A methionine on one helix of the target, a DUF5615 domain-containing protein from Terriglobia, offers a long, flexible, nonpolar side chain for a binder to settle against. Our starting design, a 93-residue minibinder, lays its strands across that helix.

Target sequence: MIRFLADANFNFSIVKGCRHREPAMDFLSANEAGLDGIPDPDVLAIASDENRILVTHGIKTMPQHFGDFLMTVRSCPGVFLVSQDEAIAVVVDELVLIWAASDAQEWENRIVKLPRL

Starting design: QETKTVTITINKKALKDKKLHVIDEDDGLVIVIKPEKTSDGEVVIKVVAFAIDEPASFAEAVTDDDETVTVTLELPSPNLDDDVTITLTVFVQ

Modelled complex:
Amino acid sequence: MIRFLADANFNFSIVKGCRHREPAMDFLSANEAGLDGIPDPDVLAIASDENRILVTHGIKTMPQHFGDFLMTVRSCPGVFLVSQDEAIAVVVDELVLIWAASDAQEWENRIVKLPRL
Amino acid sequence: QETKTVTITINKKALKDKKLHVIDEDDGLVIVIKPEKTSDGEVVIKVVAFAIDEPASFAEAVTDDDETVTVTLELPSPNLDDDVTITLTVFVQ
């Protein structure tokens, strides 16, 4: 099953919404884990080491870090980019759908903007 | 799935041991370029390229050319026009 990591600045209401809809979903929050202030490249490395898709609002900055990471490590579980402007319910619906209806391998070495539907 | 060929020509003096980022926000294309030395002293130019929503592509080139290196990548469409050629002139500052 897909596992997620939300970076420390990710809207926690989305994490809570996902957990409410699907209590079996493994959605780790960097904020809850005490990983505040960790630079984006290090958060991405932590997500990759734990085989988690990173979920972030860093649309402008994370693509560069993703490229740098792949240059060195050559493999990443994936990154989901979410605009701060998206409605929480829309993002929750799509994350739950992805978790329920897709395989983790579909997202390897991909950086994807949500929502896609 | 349709792919596009991207040809990247890089001045080797501009690269040396530096990493470069090329970002085309209009096409959503990100290219990362890094020279690396092998144990034999040769220079390999490593490239990672991706568009948002598409899988990343990897390429490497080794060359004896003193001035330039050319790397050809196949990138997944849909965000690129047909037959895109990107030529980079890179100055180290």

Every structure and binding outcome here is a computational estimate, and none has been measured.

That methionine, the target's Met71, meets binder residues Val32, Lys34, Lys46 and Val48. Nearby, the binder's Phe50 rests against target Pro63, Phe66, Gly67 and Ile111, while a binder loop forms backbone hydrogen bonds with target Asn109 and Ile111. All swaps are in the binder, and the starting design is our first running best.

## Positions 19 and 48

Does the binder bind better with lysine 19 to asparagine and valine 48 to threonine?

Prediction: No, about the same. Asn19 replaces a salt bridge to target Asp68 with a hydrogen bond. Thr48, shaped like valine but more polar, only grazes target Leu70 and Met71, where valine packed, and binder Glu60 loses its salt bridge to target Arg74. The pair seems tolerated, but neither swap is kept.

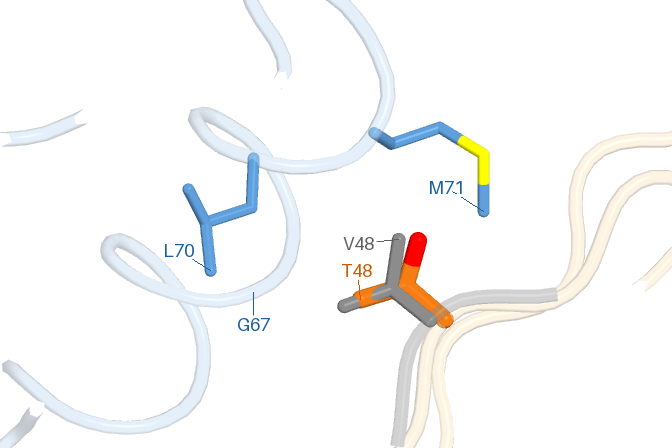
Valine 48 to threonine, with the old side chain gray, the new one orange, and target Gly67, Leu70 and Met71 blue. Dashes in these pictures mark polar contacts in a single prediction; the text goes by what most predictions agree on, which may be fewer bonds.

## Position 34

Lysine 34 to glutamine would impair recognition of the target. True?

Prediction: Not true; recognition stays roughly steady. Glutamine lies against target Met71 as lysine did, suggesting that this contact needs no charge. Binder Ile23 slips off target Gln64, and the running best is unchanged.

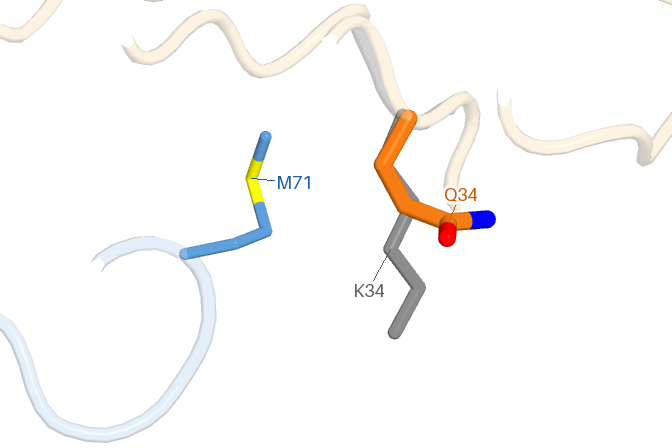
Lysine 34 to glutamine, beside target Met71.

## Position 56

Does the alanine 56 to histidine variant hold the target more tightly?

Prediction: Seemingly not; its grip loosens. Histidine leans on target Asn109 but gives up alanine's backbone hydrogen bond to it. Target Pro63 also loses binder Phe50 and meets binder Val30 instead. Perhaps the bulkier ring pushes the loop out of alignment.

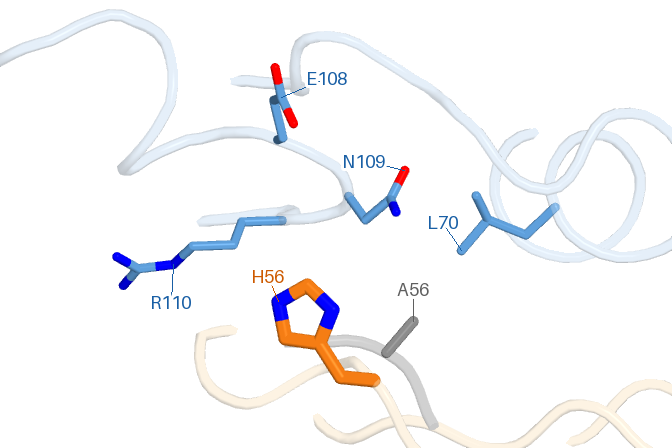
Alanine 56 to histidine, with target Leu70, Glu108, Asn109 and Arg110.

## Positions 53 and 71

Is binding better with aspartate 53 to glycine and valine 71 to isoleucine?

Prediction: Yes, better. Gly53 keeps the backbone hydrogen bonds to target Arg110 and Ile111 while losing aspartate's bond to the Lys113 backbone, and binder Glu54 gains a salt bridge to Arg110. Binder position 71 has no lasting target contact before or after. Glycine's flexibility may help the loop settle, but we cannot credit either swap alone. Both enter the running best.

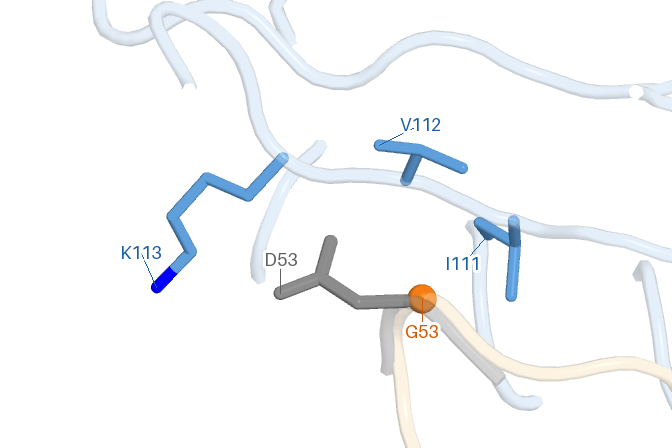
Aspartate 53 to glycine, with target Ile111, Val112 and Lys113.

## Positions 48 and 60

Valine 48 to tryptophan, together with glutamate 60 to tyrosine, would impair recognition. True?

Prediction: True, and severely. In the running best, Val48 nestles against target Leu70 and Met71, while Glu60 only brushes target Arg74. This variant cannot be placed reliably on the target, so we have no new contacts to read. Crowding by the large rings is plausible, though either swap could be responsible.

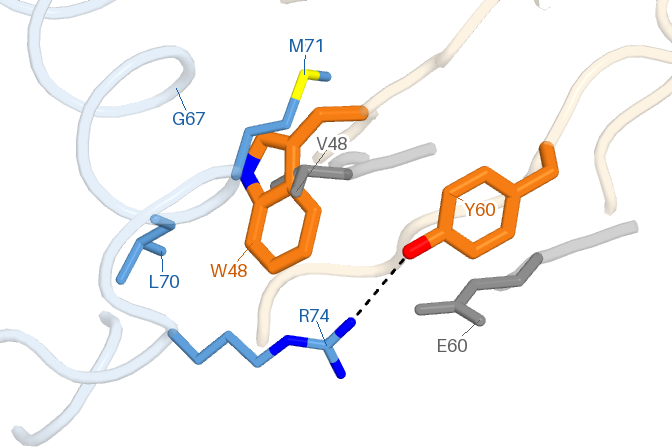
Valine 48 to tryptophan and glutamate 60 to tyrosine, with target Gly67, Leu70, Met71 and Arg74.

## Position 50

Does the phenylalanine 50 to tryptophan variant hold on more tightly?

Prediction: Seemingly not; its grip loosens greatly. Phe50 fits among target Pro63, Phe66, Gly67 and Ile111, whereas tryptophan yields no convincing bound arrangement. Gly67, having no side chain, probably leaves a hollow that suits a phenyl ring but is too small for an indole.

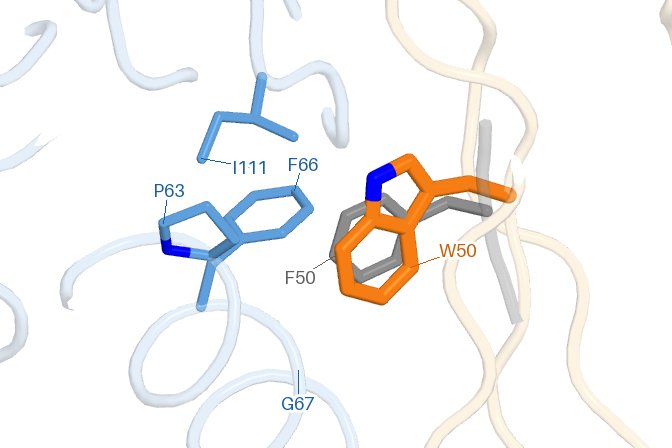
Phenylalanine 50 to tryptophan, among target Pro63, Phe66, Gly67 and Ile111.

## Position 47

Does the binder bind better with valine 47 to tryptophan?

Prediction: No, far worse. Either residue merely skims target Met71, but other contacts shift. Binder His21 stops packing against target Asp68, Glu54 loses its salt bridge to target Arg110, and Lys46 approaches the similarly positive target Arg74. The added bulk may distort how the sheet sits.

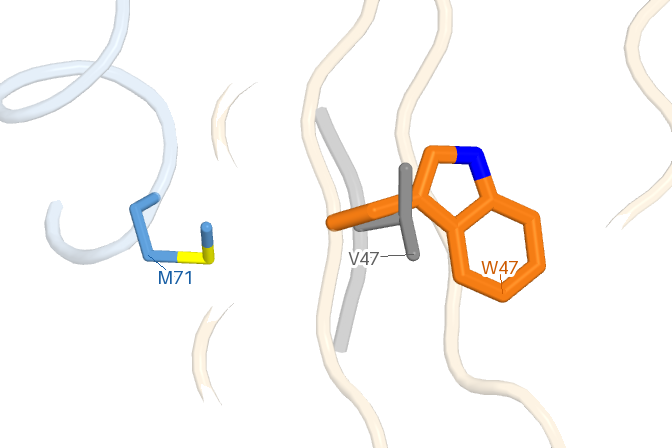
Valine 47 to tryptophan, near target Met71.

## Position 55

Proline 55 to lysine would impair recognition of the target. True?

Prediction: Not true; recognition improves. Like proline, lysine rests against target Arg110, but it also hydrogen-bonds to the backbone of target Gln105 and Glu108. Its long side chain can carry an amino group to carbonyl oxygens, which apparently outweighs repulsion from the arginine. Lys55 joins the running best.

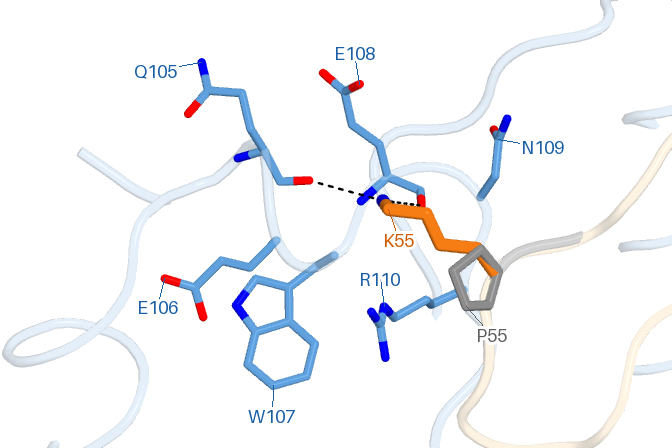
Proline 55 to lysine, with target residues Gln105 through Arg110.

## Positions 32 and 58

Does a variant with valine 32 to asparagine and phenylalanine 58 to glutamate grip more tightly?

Prediction: Seemingly not; its hold is far weaker. Val32 covered target Gly67 and Met71, and Phe58 lay against target Leu70 and Arg74. Now no dependable placement emerges. Burying polar groups against a largely nonpolar patch is probably costly, although we cannot divide the blame between the swaps.

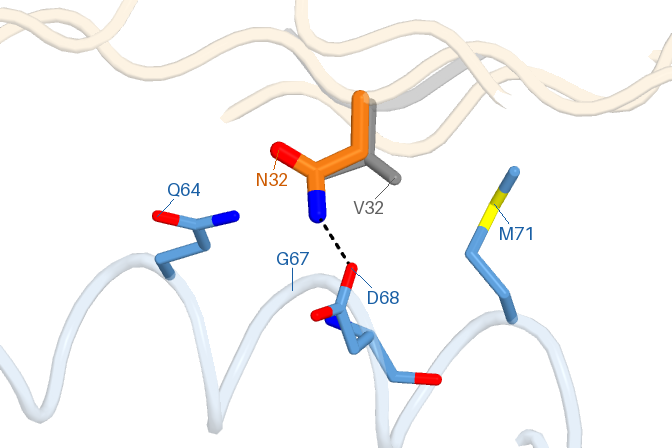
Valine 32 to asparagine, with target Gln64, Gly67, Asp68 and Met71.

## Position 19

Does the binder bind better with lysine 19 to arginine?

Prediction: No, worse. In the current running best, Lys19 simply packs against target Asp68. Arginine keeps that contact and adds a salt bridge, so the contacts do not explain the loss.

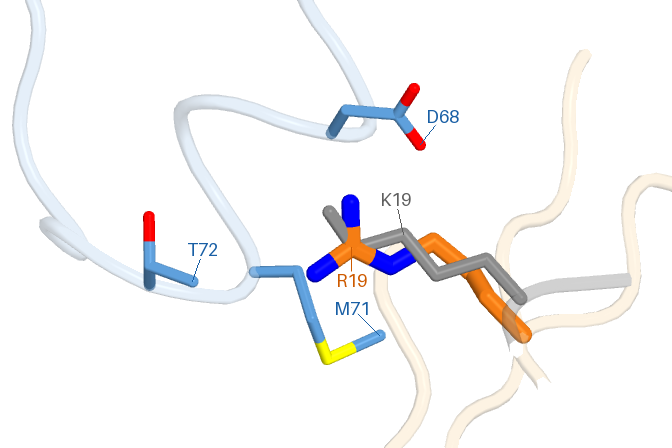
Lysine 19 to arginine, with target Asp68, Met71 and Thr72.

## Position 51

Alanine 51 to valine would impair recognition. True?

Prediction: Not true; recognition gets better. Neither residue touches the target consistently, so contacts offer no explanation. Valine favors strand geometry and may steady its binder neighbors Phe50 and Ile52, which both meet target Pro63 and Ile111. We carry Val51 forward.

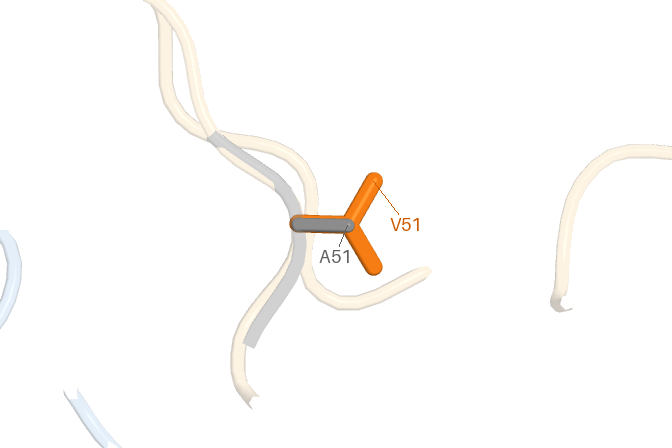
Alanine 51 to valine, with no target residue close enough to draw.

## Positions 19 and 21

Does the variant combining lysine 19 to arginine with histidine 21 to threonine hold on more tightly?

Prediction: Seemingly not; its grip slackens sharply. Here both lysine and arginine form a salt bridge to target Asp68. The shorter Thr21 still meets target Gln64 but loses histidine's packing and hydrogen bond with Asp68, and binder Ile23 leaves Gln64. Arginine alone cost less in an earlier design, which suggests, without proving, that losing His21 adds to the damage.

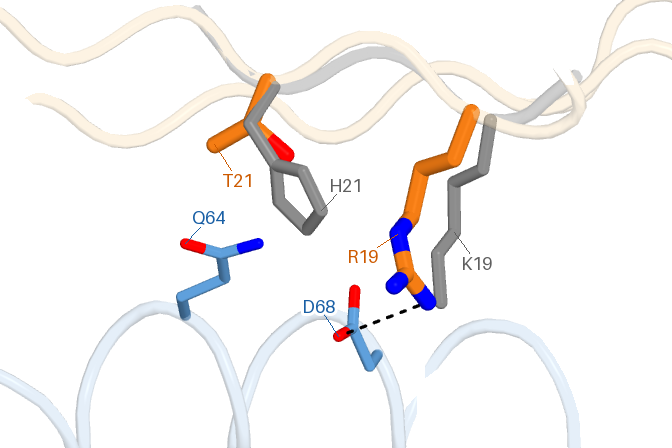
Histidine 21 to threonine and lysine 19 to arginine, with target Gln64 and Asp68.

## Position 43

Is binding better with valine 43 to serine?

Prediction: No, worse. Neither side chain makes a persistent target contact, though binder Lys46 again drifts toward the like charge of target Arg74. A small polar serine may support the strand less well, making the effect indirect.

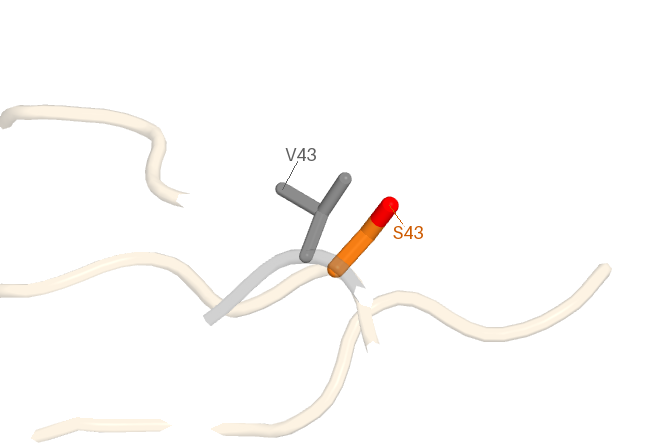
Valine 43 to serine, with no target residue near enough to show.

## Position 23

Isoleucine 23 to glycine would impair recognition of the target. True?

Prediction: True, recognition suffers greatly. Isoleucine packed against target Gln64, and glycine has no side chain to reach it. A regained salt bridge from binder Glu60 to target Arg74 does not compensate. Since the Gln64 contact also vanished in the Gln34 variant at little cost, glycine may additionally loosen the strand.

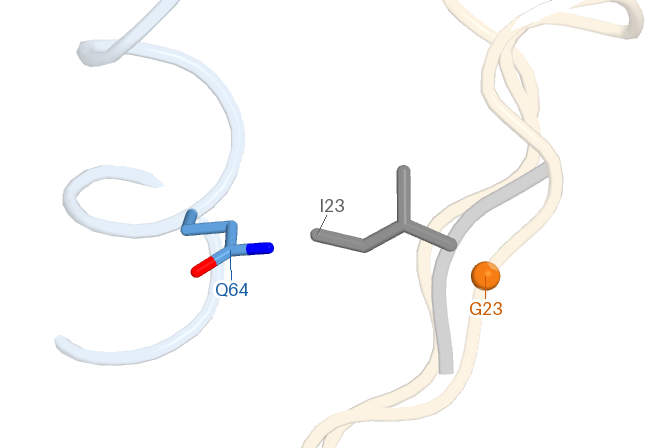
Isoleucine 23 to glycine, beside target Gln64.

## Positions 56 and 60

Does a variant with alanine 56 to serine and glutamate 60 to glutamine hold on more tightly?

Prediction: Seemingly not; its grip is much looser. Ser56 retains the backbone pairing with target Asn109 and adds a hydrogen bond to that backbone, while Gln60, like glutamate, hardly reaches target Arg74. Binder Lys55, however, loses its bond to target Gln105. The loop may have shifted, but these modest changes do not fully explain so large a drop or single out either swap.

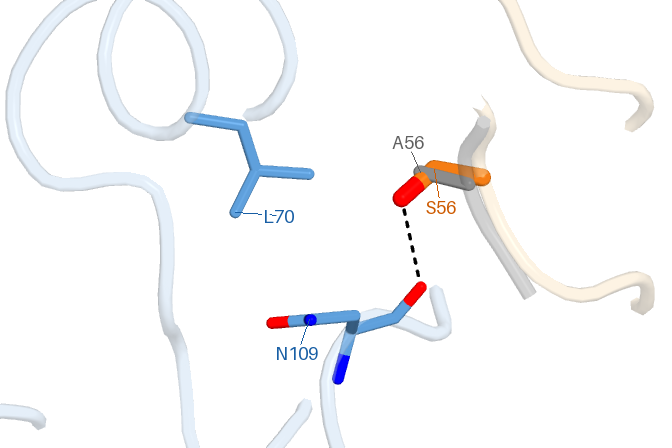
Alanine 56 to serine, with target Leu70 and Asn109.

## Position 48

Does the binder bind better with valine 48 to tyrosine?

Prediction: No, far worse. Valine fitted against target Leu70 and Met71, but tyrosine leaves no trustworthy model of the complex. Size is the likely problem, since the variant with compact threonine here held steady and the one with tryptophan fared very badly.

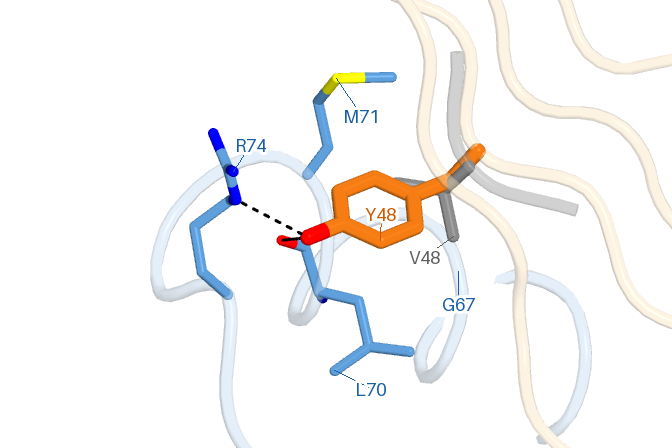
Valine 48 to tyrosine, with target Gly67, Leu70, Met71 and Arg74.

## What does this target want?

The overall best carries aspartate 53 to glycine, valine 71 to isoleucine, proline 55 to lysine and alanine 51 to valine. Its interface is modelled with confidence, and it is predicted to bind far better than the start.

Final design: QETKTVTITINKKALKDKKLHVIDEDDGLVIVIKPEKTSDGEVVIKVVAFVIGEKASFAEAVTDDDETVTITLELPSPNLDDDVTITLTVFVQ

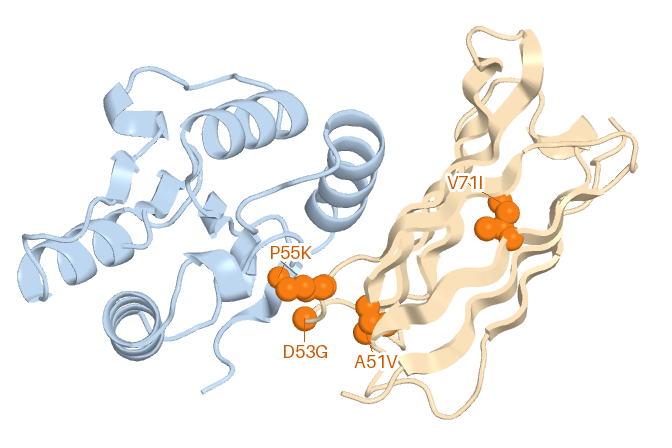
The final complex, with the target pale blue, the binder pale orange, and side chains that differ from the start as orange spheres.

The predictions favor a closely fitted nonpolar center: compact Val32 and Val48 against target Met71, Phe50 over target Gly67, Ile52 against target Pro63 and Ile111, and Phe58 against target Leu70 and Arg74. Beside it, they favor keeping binder Lys19 and the hydrogen-bonding His21 near target Asp68, with Ile23 against target Gln64.

In the binder's loop, they favor small Gly53 and Ala56 pairing with the target's backbone at Ile111 and Asn109, and a long donor, Lys55, reaching that backbone at Gln105 and Glu108. Off the interface, they prefer strand-forming valines at binder positions 43, 47 and 51.

They argue against larger rings at binder positions 47, 48, 50 and 56, arginine at 19, glycine at 23, and polar replacements at 32 and 58 together. An added salt bridge or hydrogen bond does not by itself ensure better predicted binding, so judge each swap by the whole interface.